The binder covers a patch of Megamonas xylan 1,4-beta-xylosidase where helices, short strands and loops present nonpolar side chains alongside charged ones. All structures and binding effects described here are computed predictions, with no experimental measurements behind them.

Target sequence: MIKEINKLKAIELLAKGKTIKIIGNENNYGYYIMNTDGSLINLINNEIYEIYDFDKNSNTFYELDLK

Starting design, a 94-residue minibinder: MSSFLNEEDSIIVVIRADNKEEKVRKIRRILEEVSSELEDPVEVLGEFRGLVKKRYTAVVRVTEEVLEELIRRLKGIATLIVVSRDGDVEEVNV

The binder meets this surface mainly with its strands. Every substitution is in the binder, and each variant is made from, and compared with, the best design so far.

## Variant 1: two tyrosines

What happens with I12Y in strand 1 and R55Y in strand 3? Predicted affinity falls sharply, and the binder cannot be placed reliably. I12 originally rests against target L8 and E12, while R55 forms salt bridges with target D37 and E50 and a hydrogen bond to the D37 backbone. Tyrosine may crowd the first site and cannot supply the charge at the second.

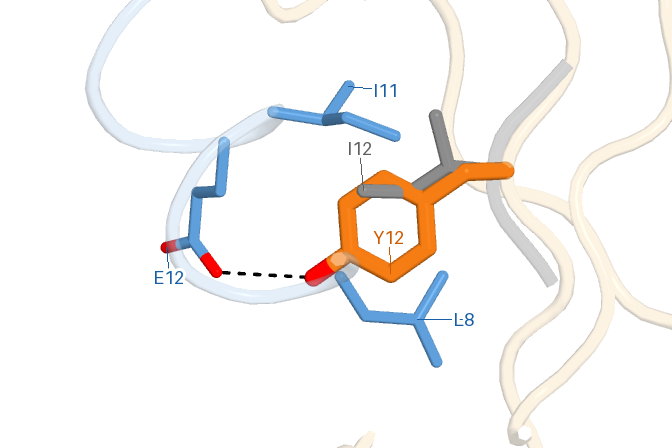
I12Y beside target L8, I11 and E12, with the old side chain gray, the new one orange and target residues blue. Dashes in these pictures mark polar contacts in a single prediction; a bond that most other predictions lack is treated as absent in the text.

## Variant 2: along strand 3

How does the design fare with R55K and T57F? It comes out far behind in the prediction, with no dependable pose. Like R55, binder T57 hydrogen-bonds to the backbone of target D37, and it also lies against target G38. Lysine keeps the charge but offers fewer hydrogen-bond donors, while phenylalanine lacks a hydroxyl and may be too bulky.

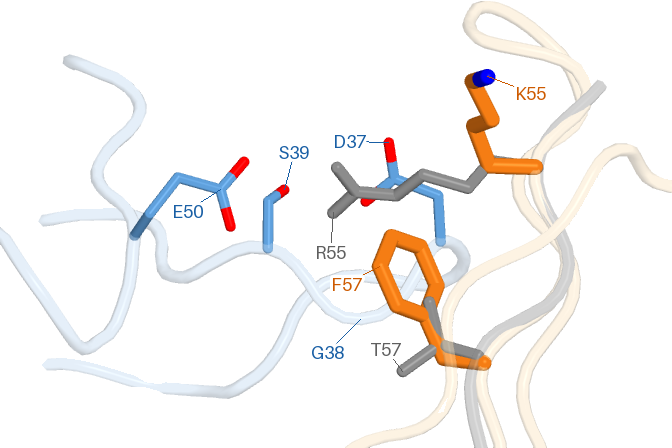
R55K and T57F, laid onto the earlier pose, near target D37, G38, S39 and E50.

## Variant 3: leucines and charges

What do R25E, F48L, K53R and T57L do together? The modelled interaction gets much weaker, and its geometry becomes uncertain. Before the change, binder R25 has no steady contact and K53 only grazes target D37. F48, in strand 2, spreads across target A15, M34 and T36 through G38, so losing its ring, or the T57 hydroxyl, is the likelier cause.

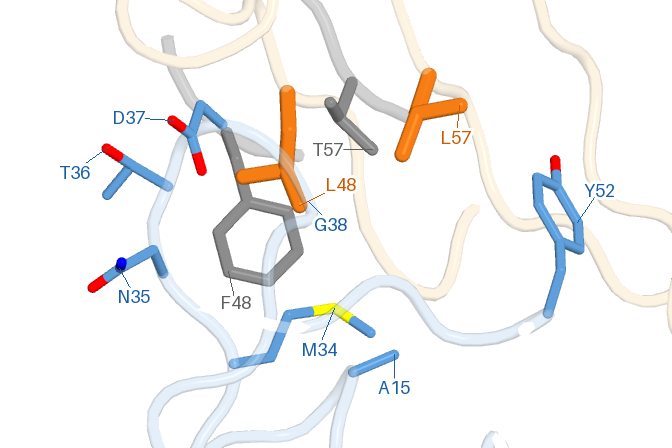
F48L and T57L near target A15 and M34 through G38.

## Variant 4: strands 2 and 4

What is the effect of F48E with V83K? The pair is expected to hurt greatly, and no trustworthy pose emerges. Binder V83 normally nestles against target L8 and I11, while F48 covers target A15 and M34. Burying charges against these nonpolar surfaces probably costs hydration with little in return.

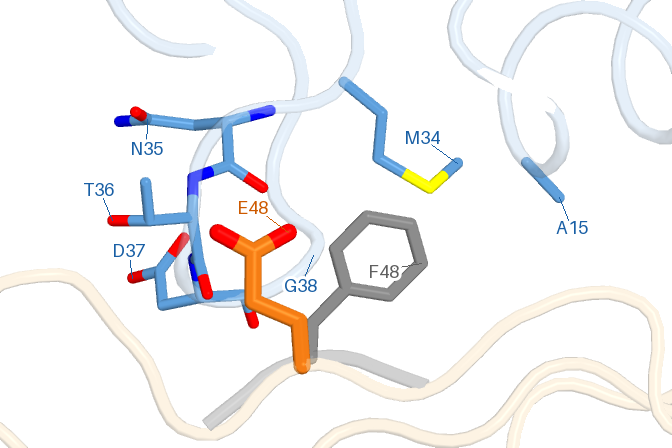
F48E, laid onto the earlier pose, beside target A15 and M34 through G38.

## Variant 5: helix 2 and strand 3

Where do S36R and V60I leave the design? Predicted affinity stays about level. Neither position makes steady contact with the target before or after, which probably explains the result, and neither substitution is kept.

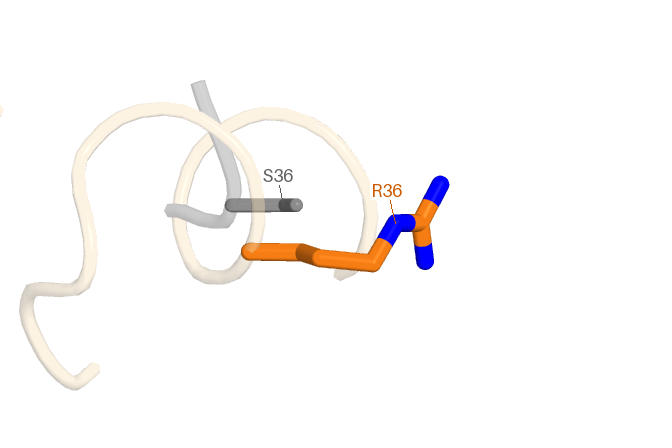
S36R, with no target residue close enough to draw.

## Variant 6: strands 2 and 5

What follows from L45I and G87S? The variant comes out about even in the prediction and is set aside. Binder residue 45 extends its packing from target E12 to A15 and K16, while residue 87 remains marginal. Binder D86 and D88 lose their salt bridges to target K56, so gains and losses may cancel.

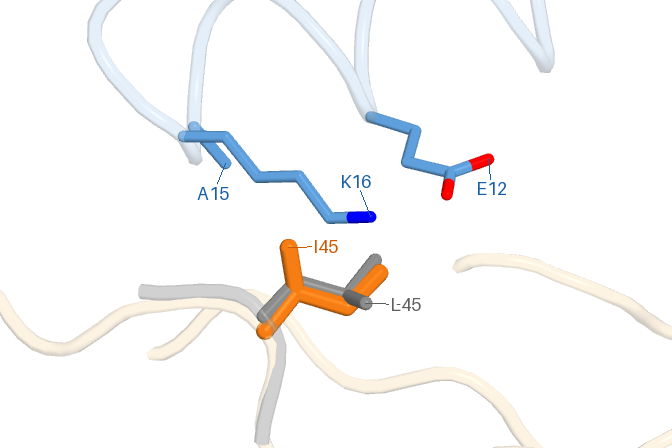
L45I beside target E12, A15 and K16.

## Variant 7: across three strands

How do A17S, F48L, R55K and T57F combine? Predicted affinity falls steeply, leaving no credible placement. Binder A17 has no steady contact to lose, but F48, R55 and T57 all engage target D37 in the starting design. Disturbing the fit around that loop is a plausible cause, though no single substitution is isolated.

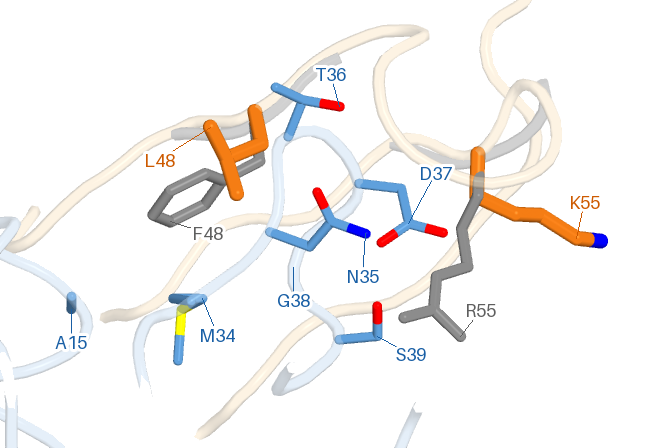
F48L and R55K, laid onto the earlier pose, near target A15 and M34 through S39.

## Variant 8: four scattered positions

What comes of L45V, R61L, R85Q and E91K? The modelled interaction is essentially unchanged, so none is retained. R61L, in strand 3, gives up a salt bridge to target E12. Added packing may compensate: V45 reaches target A15 and K16, Q85 meets target L8, and K91 lies against target Y52.

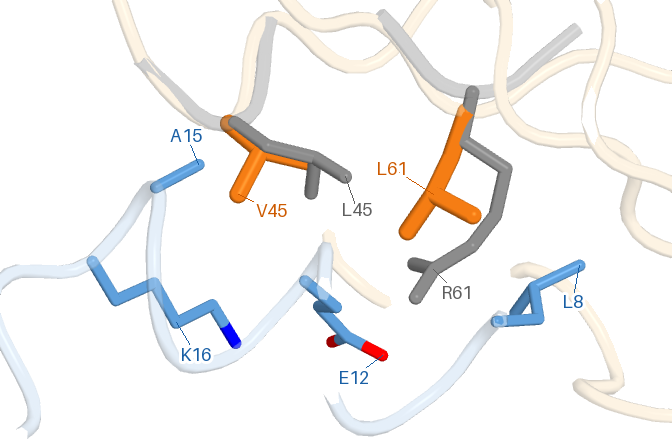
L45V and R61L near target L8, E12, A15 and K16.

## Variant 9: two alanines

How does the binder respond to I12A and V59A? It comes out far behind in the prediction, without a reliable pose. I12 had covered target L8 and E12, and V59, in strand 3, had touched target A15. Alanine is probably too short to maintain this packing along the target helix.

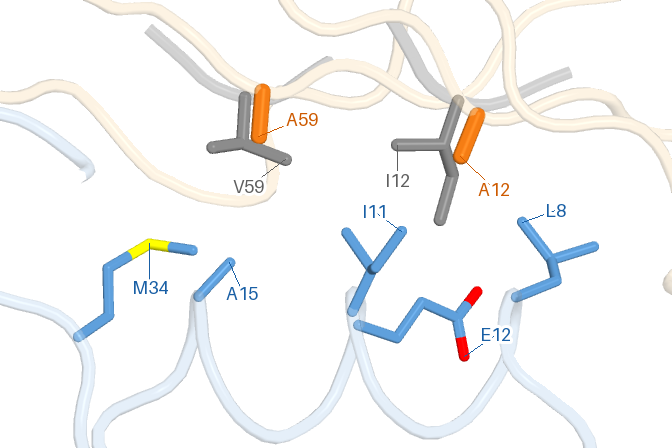
I12A and V59A near target L8, I11, E12, A15 and M34.

## Variant 10: a hydroxyl and a methyl

What changes with F48Y and V83I? Predicted affinity holds about steady, and the starting design remains the best design so far. Both residues keep their packing partners, and binder Y48 adds hydrogen bonding to the backbone of target L14 and A15. Elsewhere, binder G50 gains a backbone hydrogen bond to target T36, while D86 loses its salt bridge to target K56. Preserving the ring and the branched nonpolar side chain seems to preserve the fit.

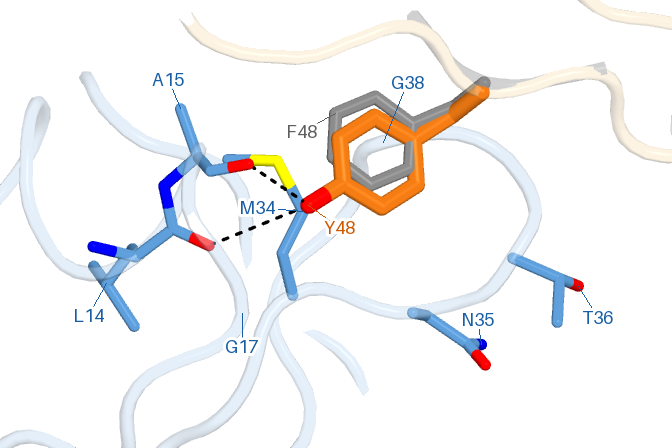
F48Y beside target L14, A15, M34 and T36.

## Variant 11: strand 1 and a loop

What is the result of V14F with R85E? Predicted affinity rises, making this the best design so far. Where V14 only brushed target I51, F14 packs against target I11, M34 and I51. Residue 85 stays in marginal contact with target L8, so better nonpolar filling by the ring is the likelier explanation, although it is not tested alone.

Binder I12 also shifts from target E12 to I11, and the backbone of binder G87 gains a hydrogen bond to target K7. The salt bridge from binder R16 to target E50 is lost.

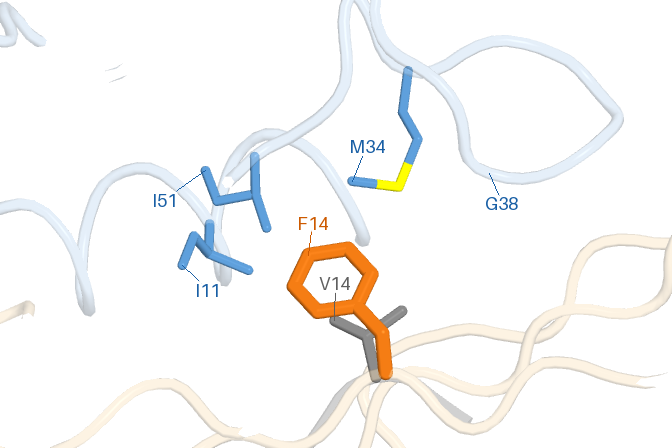
V14F beside target I11, M34, G38 and I51.

## Variant 12: strands 1 and 3

What do F14Y and R55Y do to this design? The modelled interaction gets far weaker, and no pose is dependable. F14Y adds a hydroxyl to a ring that faced nonpolar residues, and R55Y removes the charge paired with target D37 and E50. R55Y also appears in variant 1, which makes it a suspect without proving the case.

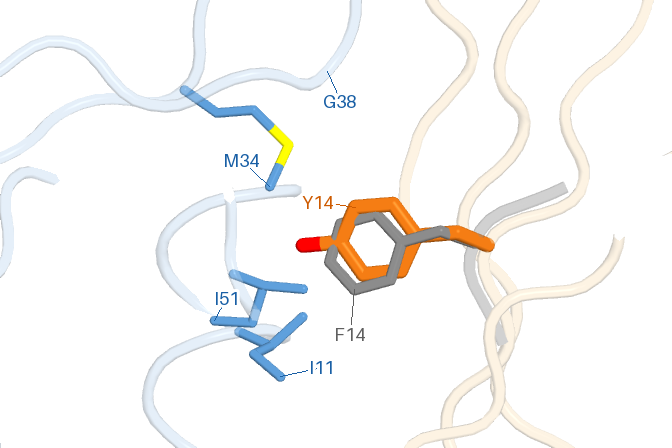
F14Y near target I11, M34, G38 and I51.

## Variant 13: strands 1 and 2

What if F14Y comes with R49E instead? This pair is expected to hurt, though less severely. Y14 keeps the ring's packing partners and E49 keeps the backbone hydrogen bond to target T36. However, binder I81 loses its packing against target Y52, and binder D86 and D88 lose their salt bridges to target K56. A buried hydroxyl, or added negative charge near target D37, could be responsible.

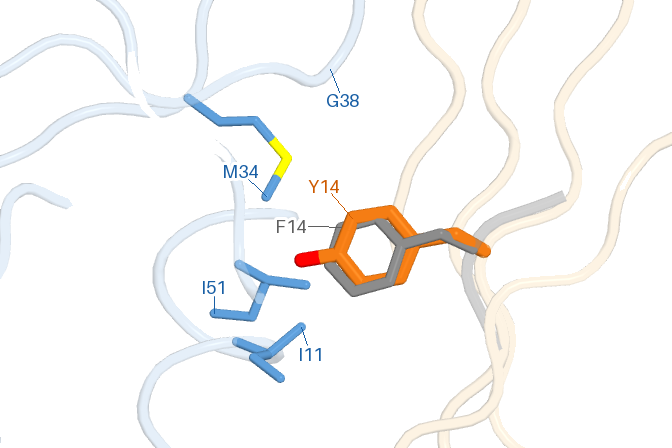
F14Y with target I11, M34, G38 and I51 drawn around it.

## Variant 14: two strands and a loop

How do F14V, G50N, E85Q and D86K fare? They come out behind in the prediction, so variant 11 stands. V14 packs against target I51 but no longer I11 or M34, and K86 puts a like charge by target K56 in place of a salt bridge. N50 trades backbone pairing with target T36 for another hydrogen bond to it, while Q85 remains peripheral. Binder R16 regains its salt bridge to target E50, apparently without offsetting the losses.

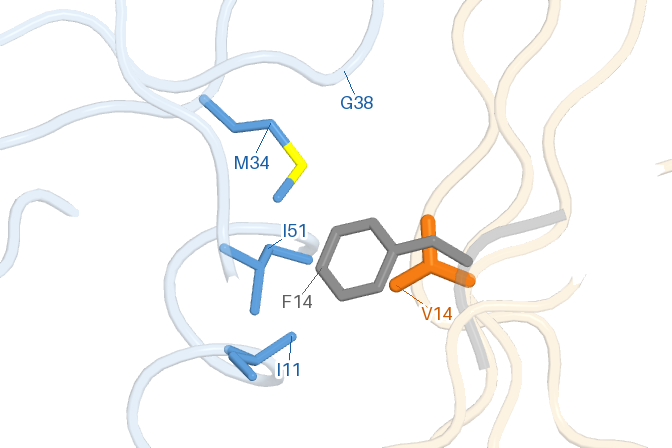
F14V beside target I11, M34, G38 and I51.

## Variant 15: a loop and strands 1 and 4

What happens with R16M, K53R, V82I and S84D? The modelled interaction gets stronger, and all four are carried forward. K53 only grazed target D37, whereas R53 reaches from its loop to form salt bridges with target D37 and E50 and a hydrogen bond to target S39. The other three new residues make little or no contact, so arginine's broad charged group probably drives the gain.

Meanwhile, binder R55 loses its salt bridge to target D37, as does binder D86 to target K56. K53R also appears in variant 3, where the accompanying substitutions may have masked any benefit.

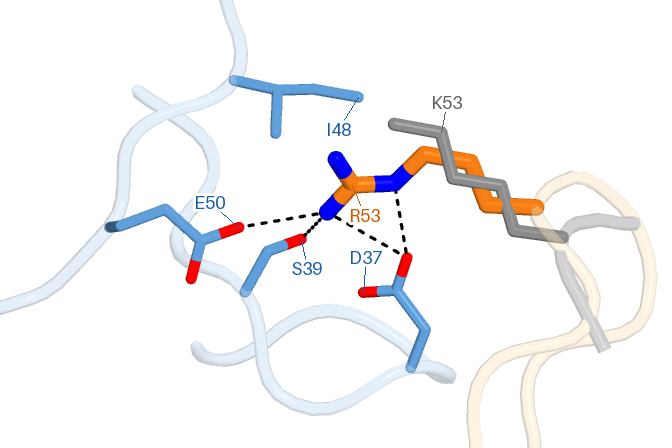
K53R near target D37, S39, I48 and E50.

## Variant 16: three strands and a loop

Where do F48L, R53K, V59P and V89E lead? Predicted affinity falls a long way, and the binder's placement becomes unreliable. The variant removes both the ring over target M34 and the arginine linking target D37, S39 and E50. Proline may also distort strand 3, and E89 puts a charge where valine lay against target Y52. Any of these could contribute.

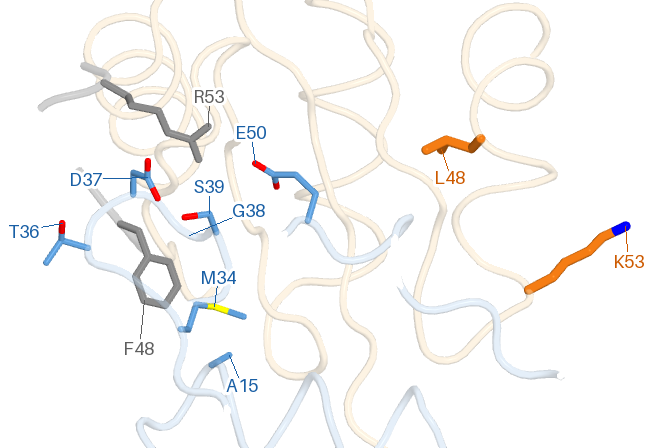
F48L and R53K, laid onto the earlier pose, near target A15, M34, D37, S39 and E50.

## Variant 17: helix 1 and strand 5

What is the effect of D9L with V89I? The variant comes out behind in the prediction and is dropped. Binder residue 9 has no steady contact in either form, while residue 89 widens its packing from target Y52 to include K7 and I51. These contacts do not explain the decline.

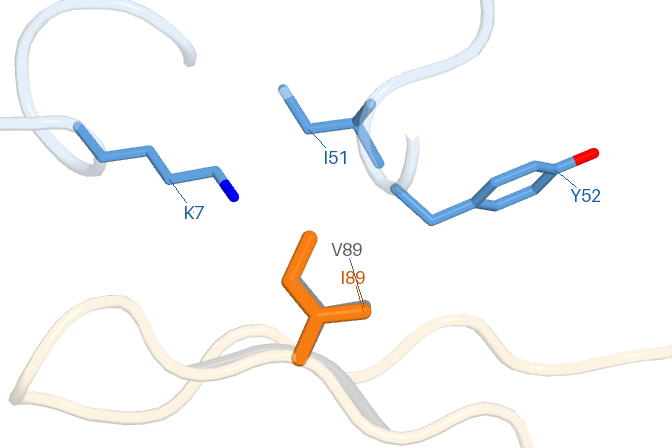
V89I beside target K7, I51 and Y52.

## What this target wants

The best design overall is variant 15, far ahead of the start in the prediction. It carries V14F, R16M, K53R, V82I, S84D and R85E.

Final sequence: MSSFLNEEDSIIVFIMADNKEEKVRKIRRILEEVSSELEDPVEVLGEFRGLVRKRYTAVVRVTEEVLEELIRRLKGIATLIIVDEDGDVEEVNV

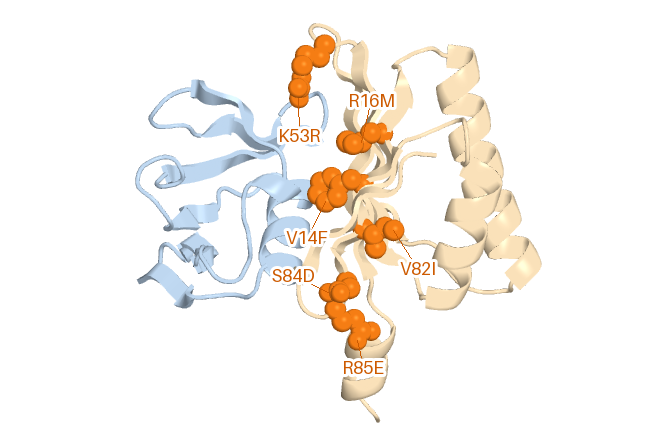
The whole final complex, with the target pale blue, the binder pale orange and side chains that differ from the start as orange spheres.

The predictions favor phenylalanine at binder position 14, against target I11, M34 and I51, and phenylalanine or tyrosine at 48, over target A15, M34 and the adjoining loop. Branched nonpolar residues at binder positions 12, 59 and 83 cover target L8, I11 and A15, while binder I81 and V89 meet target Y52.

Around target D37 and E50, the predictions favor arginines at binder positions 53 and 55, with a small hydrogen-bonding threonine at 57. The binder backbone at 49 and 50 pairs with target T36, and aspartates at binder positions 86 and 88 face target K56.

The predictions disfavor variants that remove the ring at 48, replace binder R55 or T57, shrink the nonpolar contacts to alanine, or put charges on the nonpolar patch. Because every variant combines substitutions, these preferences for individual positions remain inferences.